Student: What is the target?

Tutor: An ACT domain-containing protein from Pseudomonadota, possibly just one domain of it.

Student: Here is its sequence: MSSQEFSLLRLRVVADADPGVLARVLERFQNLNVLPRRVVAELGTTGMFHIQVDIATVPENTLTLIAAKLGQVPSIMNAYWHRT

And here is the starting 90-residue minibinder: MEKILARLEIELPPNNESLFKVFDPIIKIMREASKDKPGNPESLAKTLKKIFELMVKNLKDVPLKVSFRVRDDDDDDDEEVEIEEENKND

Backbone model:
């Protein structure tokens, strides 16, 4: 069979304008020794803070747990992931 | 529909040399900013800009892309400062 195709997994976080959110997100990947391919931190005029992390190599169940843990943070309104 | 006050984007190559160290100062700066003025959009925007400036200063020899964009509500002017170090992909 041909080599497996690798696609990026994408974690999305929507939060209040709290800098601690970005720190929490990055810390999760740092603790796993997973190097993201891309990190986007985007602050809207309404005060909503959007974080996007693109990852090439992490088990999907691990990313599910990360999103669930982030969703428990009071300043985080939503955290989820999808394939790209 | 939502307009952007600040956007910081970091793109990293797949190698693992010193790139994890990139996150240490970001994590530290963001934690300190969270202690001072949590929930203030203008303060967060300044902090994101500070991170961009620090990365540009300290990462000139690291093969990564970092960009920072500010979009003011005054006009259609897209102020964009992009620092592309050593990585000249077409």
């Amino acid at each position: 069979m041909s080599s497996q195709e690798f696609s990026l997994l994408r974690l999305r976080v929507v939060a209040d304008a709290d800098p601690g959110v970005l720190a929490r997100v990055l810390e999760r990947f740092q603790n796993l020794n997973v190097l993201p391919r891309r990190v986007v931190a985007e602050l809207g005029t309404t005060g909503m803070f959007h974080i996007q992390v693109d990852i090439a190599t992490v088990p999907e169940n691990t990313l599910t747990l990360i999103a669930a843990k982030l969703g428990q943070v009071p300043s985080i309104m939503n955290a989820y992931w999808h394939r790209t | 529909m939502e307009k952007i006050l600040a956007r910081l984007e970091i793109e990293l190559p797949p190698n693992n040399e010193s790139l994890f160290k990139v996150f240490d100062p970001i994590i530290k700066i963001m934690r300190e900013a969270s202690k001072d003025k949590p929930g203030n959009p203008e303060s967060l925007a300044k902090t994101l800009k500070k991170i961009f400036e620090l990365m540009v200063k300290n990462l000139k020899d690291v093969p990564l892309k970092v960009s920072f964009r500010v979009r003011d509500d005054d006009d259609d002017d897209d102020e964009e400062v992009e620092i592309e170090e050593e990585n000249k992909n077409d």

Where does it sit?

Tutor: The binder's first strand pairs with target residues R37 to L43, its first helix lies along the target helix spanning P19 to Q30, and its second helix approaches target A17, P19 and F49. All structures and effects here are computed, with each effect coming from a comparison of predicted interfaces rather than a measurement. Each variant carries substitutions in the reference, the best binder so far.

Student: What do L5I, P38L and L48F do?

Tutor: Predicted affinity decreases. In the first strand, I5 keeps leucine's contacts with target L43, G44 and T45. Loop residue 38 loses a faint touch on target A17, while F48 in the second helix leans on target A41, E42 and F49. Binder P41 leaves target A17 and G47, so the larger ring may displace that helix, though no substitution is isolated.

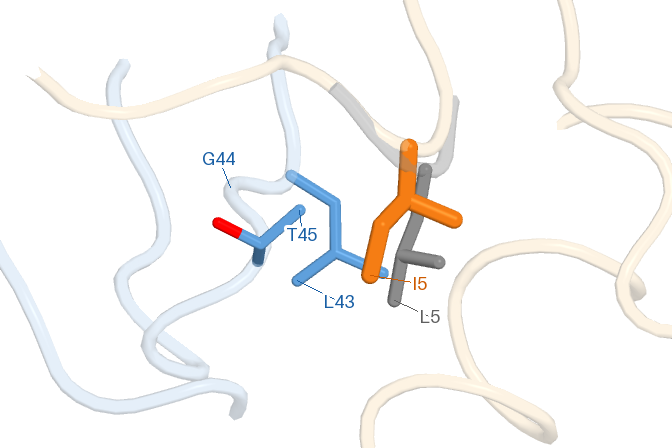
L5I beside target L43, G44 and T45, with the old side chain gray, the new one orange and target residues blue. Dashes in these pictures mark polar contacts in a single prediction; only those that persist from model to model count as bonds in the text.

Student: And L5S, F20Q and D24S?

Tutor: Predicted affinity is essentially unchanged. S5 retains only target G44. In the first helix, Q20 trades the ring's contacts with target N33, V34 and L35 for a hydrogen bond to target Q30, which S24 bonds as aspartate did. New contacts elsewhere may offset the losses.

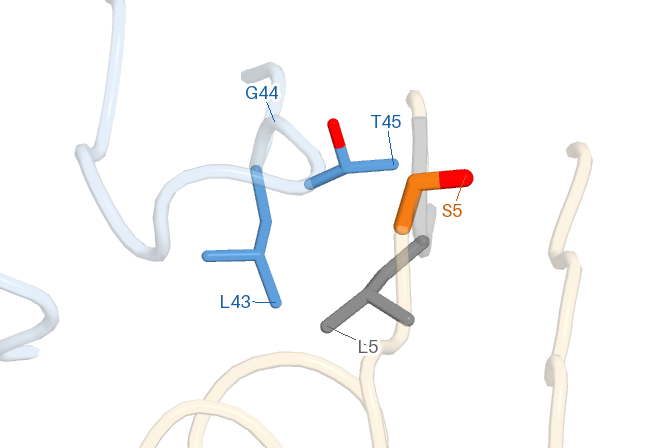
L5S with target L43, G44 and T45.

Student: What about L5R, L12A and F23V?

Tutor: The model finds this about as likely to bind. R5 keeps the backbone bond to target L43. A12, just past the strand, gives up target L35 but stays bonded to target R37. In the first helix, V23 exchanges target L26, L35 and P36 for Q30. The strand pairing survives, perhaps cushioning the loss of hydrophobic bulk.

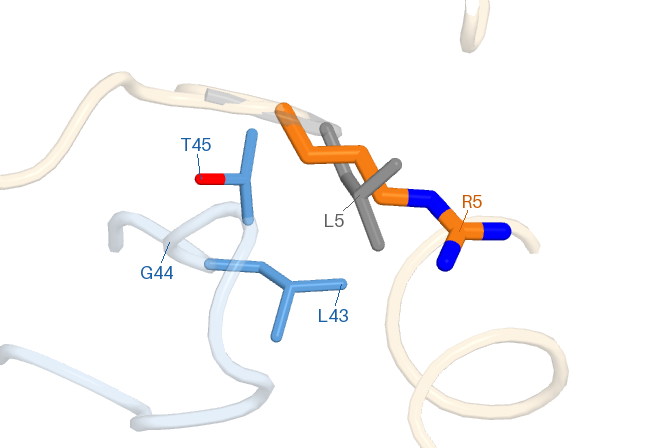
L5R near target L43, G44 and T45.

Student: How do L5K, I26L and M30E compare?

Tutor: Predicted affinity holds level. K5 preserves the bond to target L43, and binder L26, in the first helix, meets target L26 as isoleucine did. A turn later, methionine rested against target P19 and L22; E30 also hydrogen-bonds to the target backbone from G20 to A23. Exposed amides at a helix's start suit a carboxylate, yet no net gain appears.

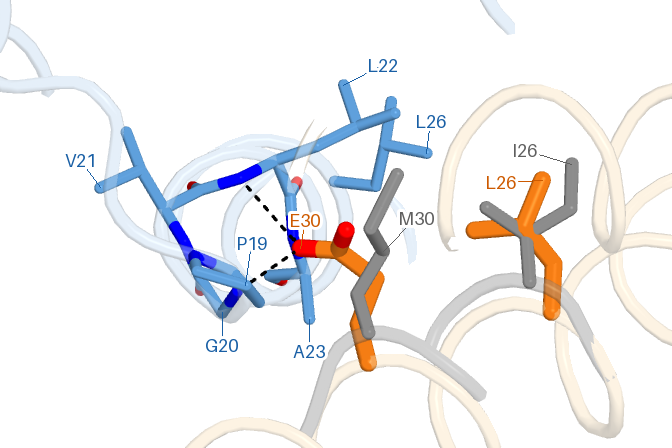
M30E and I26L with target P19 through A23 and L26.

Student: What happens with L19G, M30S and L44V?

Tutor: Predicted affinity increases, and this becomes the reference. G19, in the first helix, nearly lets go of target L35. S30 hydrogen-bonds to the backbone of target P19 and A23 while touching L22. In the second helix, V44 keeps target A17, P19, L43 and F49 and adds D18. Smaller side chains may let the helices settle closer, but the credit belongs to the set.

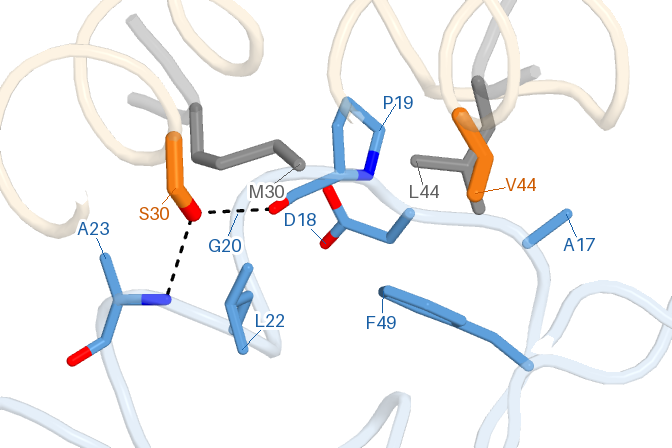
L44V and M30S among target A17, D18, P19, L22, A23 and F49.

Student: From there, K3T, F20I and T47Y?

Tutor: That is a much poorer predicted binder. Near the N-terminus, T3 keeps the backbone bond to target T45, but I20 loses target N33, V34 and L35. Y47, in the second helix, reaches target F49 as well as P19. The pose shifts and binder F23 leaves target L26 and P36, possibly because tyrosine's bulk tilts the helices.

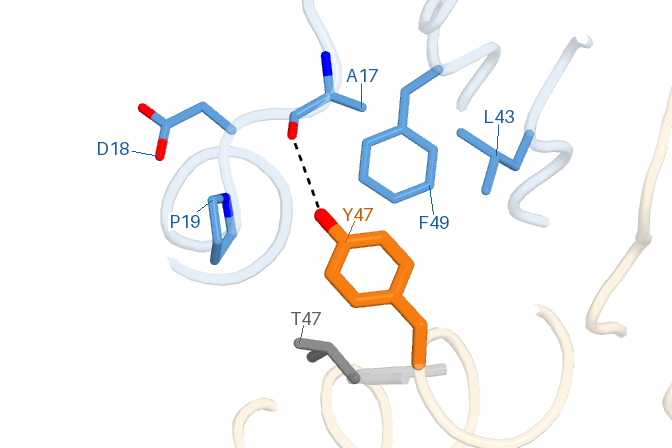
T47Y with target A17, D18, P19, L43 and F49.

Student: What does S30E do alone?

Tutor: Predicted affinity falls sharply. Serine's bonds to target P19 and A23 vanish, glutamate finds no lasting partner, and binder F23, I26 and I27 each lose contact with part of the target. Glutamate was tolerated here alongside L5K and I26L, before positions 19 and 44 shrank, so its fit seems to depend on its surroundings.

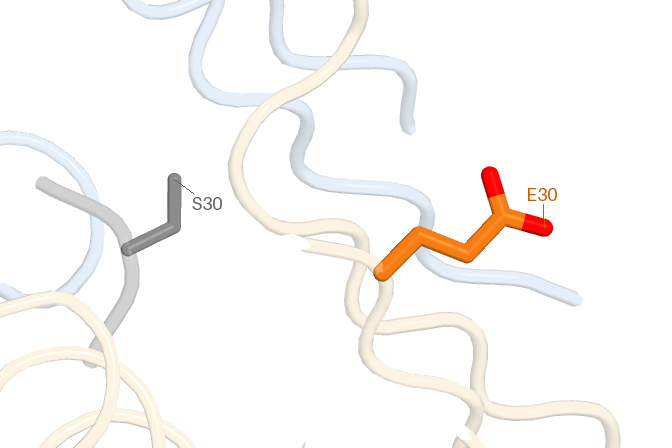
S30E, with the old binder laid onto the new pose and no target residue close enough to draw.

Student: And E11G, G39I and L48K?

Tutor: They are computed to be highly unfavorable. The model cannot place this binder reliably, so new contacts are unknown. Previously, strand residue E11 lay against target R38, loop residue G39 skimmed target A17 to P19, and L48 met target A41 and F49. A floppier strand, a crowded loop or a charge in a hydrophobic patch could each be responsible.

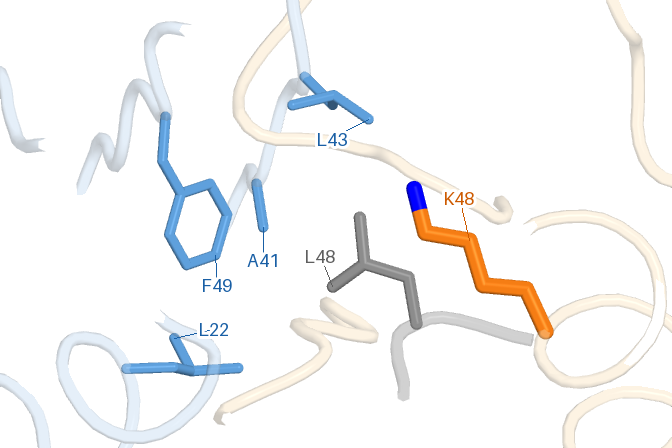
L48K laid onto the earlier design's pose, with target L22, A41, L43 and F49.

Student: How about L5I, L12F and I26V?

Tutor: Predicted affinity is far lower. I5 preserves its contacts and F12 spreads over target L35, P36 and R37, but the shorter V26 loses target L22 and L26. The pose shifts, taking binder F20 off its patch. Extra contact at the strand's end may come at the first helix's expense.

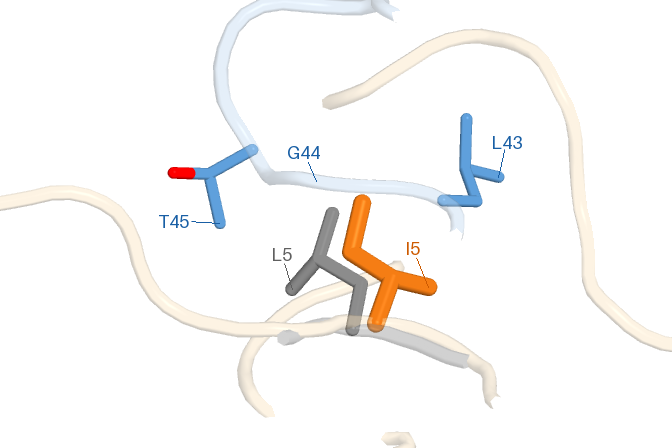
L5I alongside target L43, G44 and T45.

Student: What comes of I4R, I10G and S43F?

Tutor: This variant is less likely to bind, by the model. It adopts a different pose in which none of these residues holds the target. I4, just before the strand, had touched target E42, I10 had paired with target V39, and S43 in the second helix had grazed target P19. Glycine favors strands poorly, which may undermine the pairing.

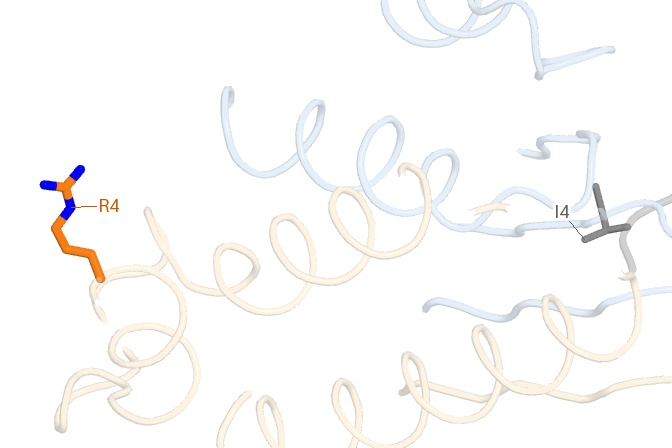
I4R, with the old binder laid onto the new pose and no target residue within drawing range.

Student: And F20R by itself?

Tutor: Predicted affinity hardly moves. Arginine only brushes target L35, where phenylalanine covered N33, V34 and L35, so the ring's contacts appear dispensable.

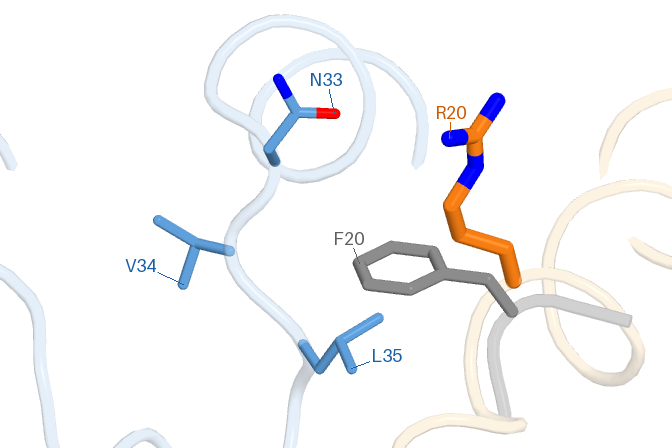
F20R with target N33, V34 and L35.

Student: What about L5Q, I10F and E11L?

Tutor: Predicted affinity decreases steeply. Q5 keeps leucine's contacts, F10 adds side-chain contact to its backbone bond with target V39, and L11 still touches target R38, though without a complementary charge. The pose shifts and binder F20 leaves its patch. The local contacts don't explain so large a loss.

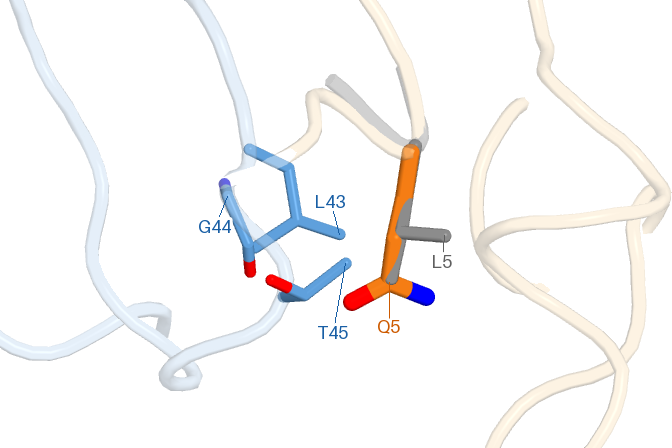
L5Q beside target L43, G44 and T45.

Student: What does F20Y do?

Tutor: It is computed to be strongly unfavorable. Tyrosine loses target N33, V34 and L35, the pose shifts, and binder F23 and I26 lose hydrophobic contacts. Since arginine gives up most of that patch harmlessly, the cost probably lies in the shift. Perhaps a rigid ring cannot accommodate the hydroxyl here, whereas flexible side chains can turn away.

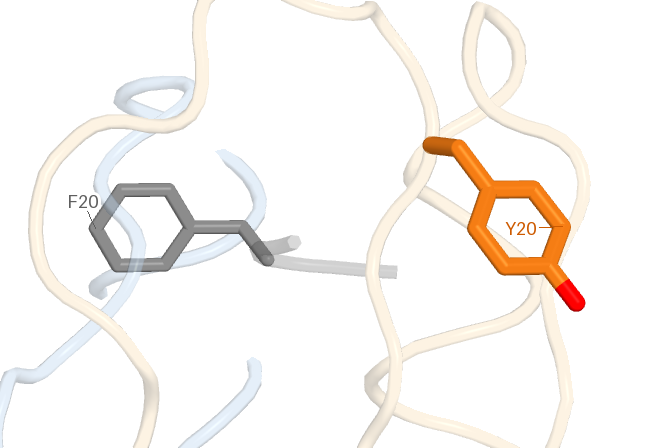
F20Y, with the old binder laid onto the new pose and no target residue near enough to show.

Student: And N40T?

Tutor: Predicted affinity is higher, so this becomes the reference. Residue 40, in the loop just before the second helix, makes the same backbone bond to target A17 either way. Contacts don't explain the gain, though threonine might help cap that helix.

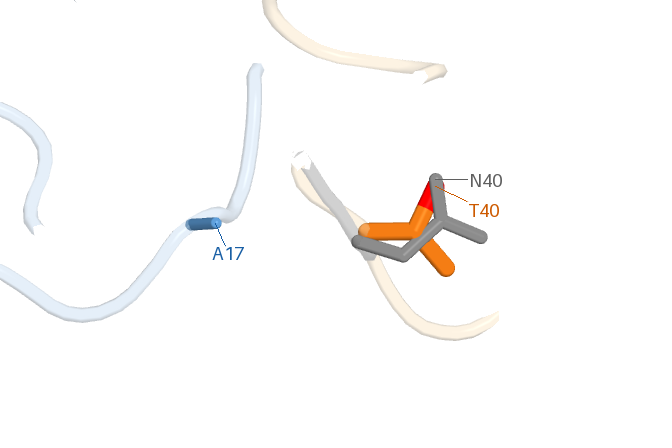
N40T with target A17.

Student: How do F20R, D24S and I27T fare?

Tutor: They give a poorer predicted binder. R20 only grazes target L35, and S24 loses the hydrogen bond to target Q30. In the first helix, I27 lay across target A23, L26, E27 and Q30; threonine keeps A23 and bonds to Q30. The other two substitutions were tolerated in earlier settings, which points tentatively to lost hydrophobic contact at 27.

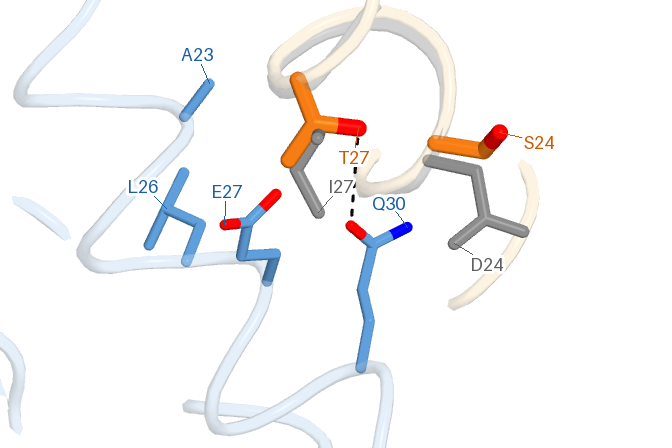
I27T and D24S facing target A23, L26, E27 and Q30.

Student: What about I27Y?

Tutor: Predicted affinity goes down. Tyrosine loses target L26 and only skims A23, E27 and Q30, suggesting that isoleucine's compact, nonpolar shape fits this helix face better.

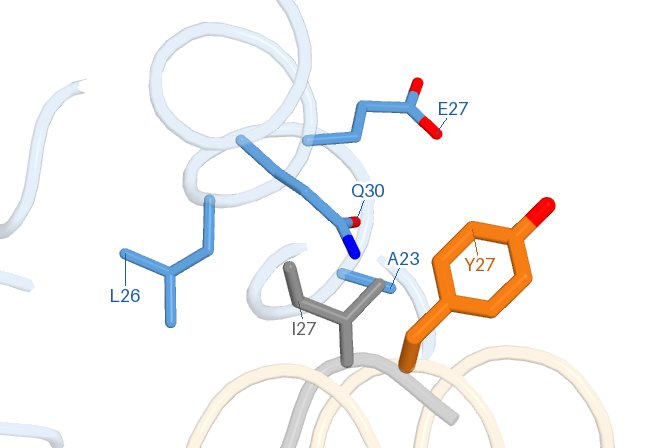
I27Y against target A23, L26, E27 and Q30.

Student: And I27T, K37F and G39P?

Tutor: By the model, this is far less likely to bind. T27 retains target A23 and E27 but loses L26 and Q30. In the loop between the helices, residue 37 stays clear of the target and P39 skims target A17 to P19 as glycine did. Proline may strain the loop, compounding the loss at 27.

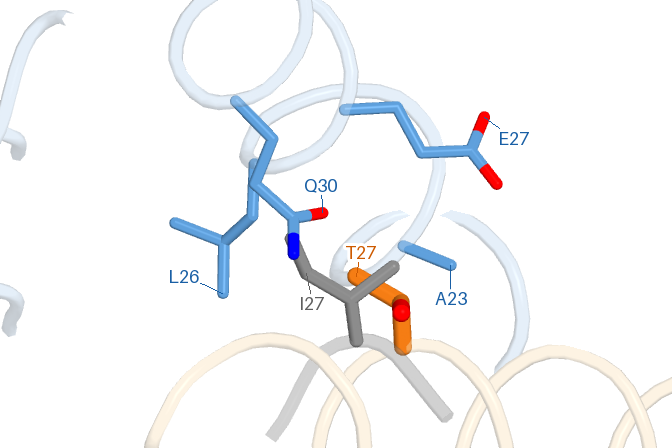
I27T with target A23, L26, E27 and Q30.

Student: What do I27T, V70L and E80I do?

Tutor: Predicted affinity is lower. T27 keeps target A23 and Q30 but loses L26 and E27. Position 70, in the second strand, and loop position 80 touch the target neither before nor after. That again suggests position 27, although effects on the fold remain possible.

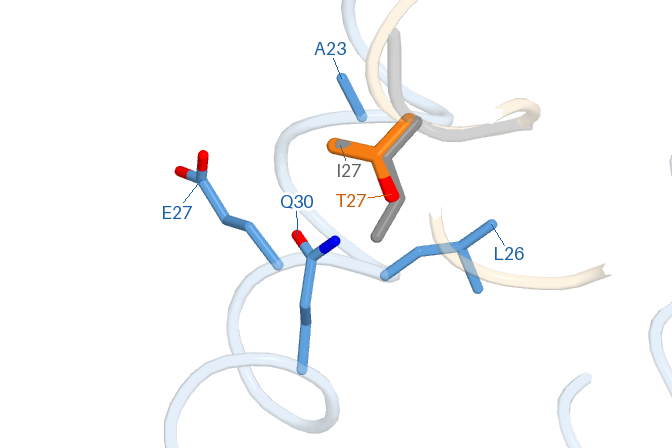
I27T opposite target A23, L26, E27 and Q30.

Student: Which design is best overall?

Tutor: The one carrying L19G, M30S, N40T and L44V, a far better predicted binder than the start, with a confidently modelled interface: MEKILARLEIELPPNNESGFKVFDPIIKISREASKDKPGTPESVAKTLKKIFELMVKNLKDVPLKVSFRVRDDDDDDDEEVEIEEENKND

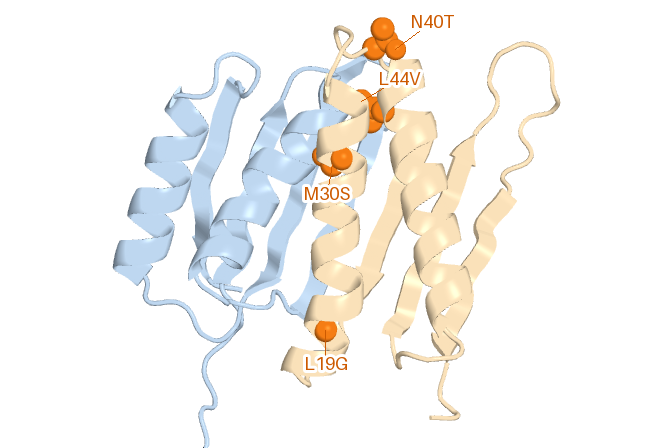
The whole final complex, with the target pale blue, the binder pale orange and side chains that differ from the start as orange spheres.

Student: So what does this target want from a binder?

Tutor: The predictions favor a strand, binder residues 5 to 12, paired by its backbone with target R37 to L43. Binder R7 forms a salt bridge with target E42, and binder E9 and E11 with target R38. Position 5 accepts varied side chains.

Against the target helix, they favor hydrophobic residues at 26 and 27, especially isoleucine at 27, with a small hydrogen-bonding serine at 30. Around target A17, P19 and F49, they favor threonine at 40 and compact nonpolar V44 and L48. The support for S30 and V44 comes in company with G19.

They disfavor tyrosine at 20 or 27, and glutamate in place of S30. Less certainly, since these came in combinations, avoid threonine at 27, glycine in the strand, replacing G39, and added bulk or charge on the second helix's contact face.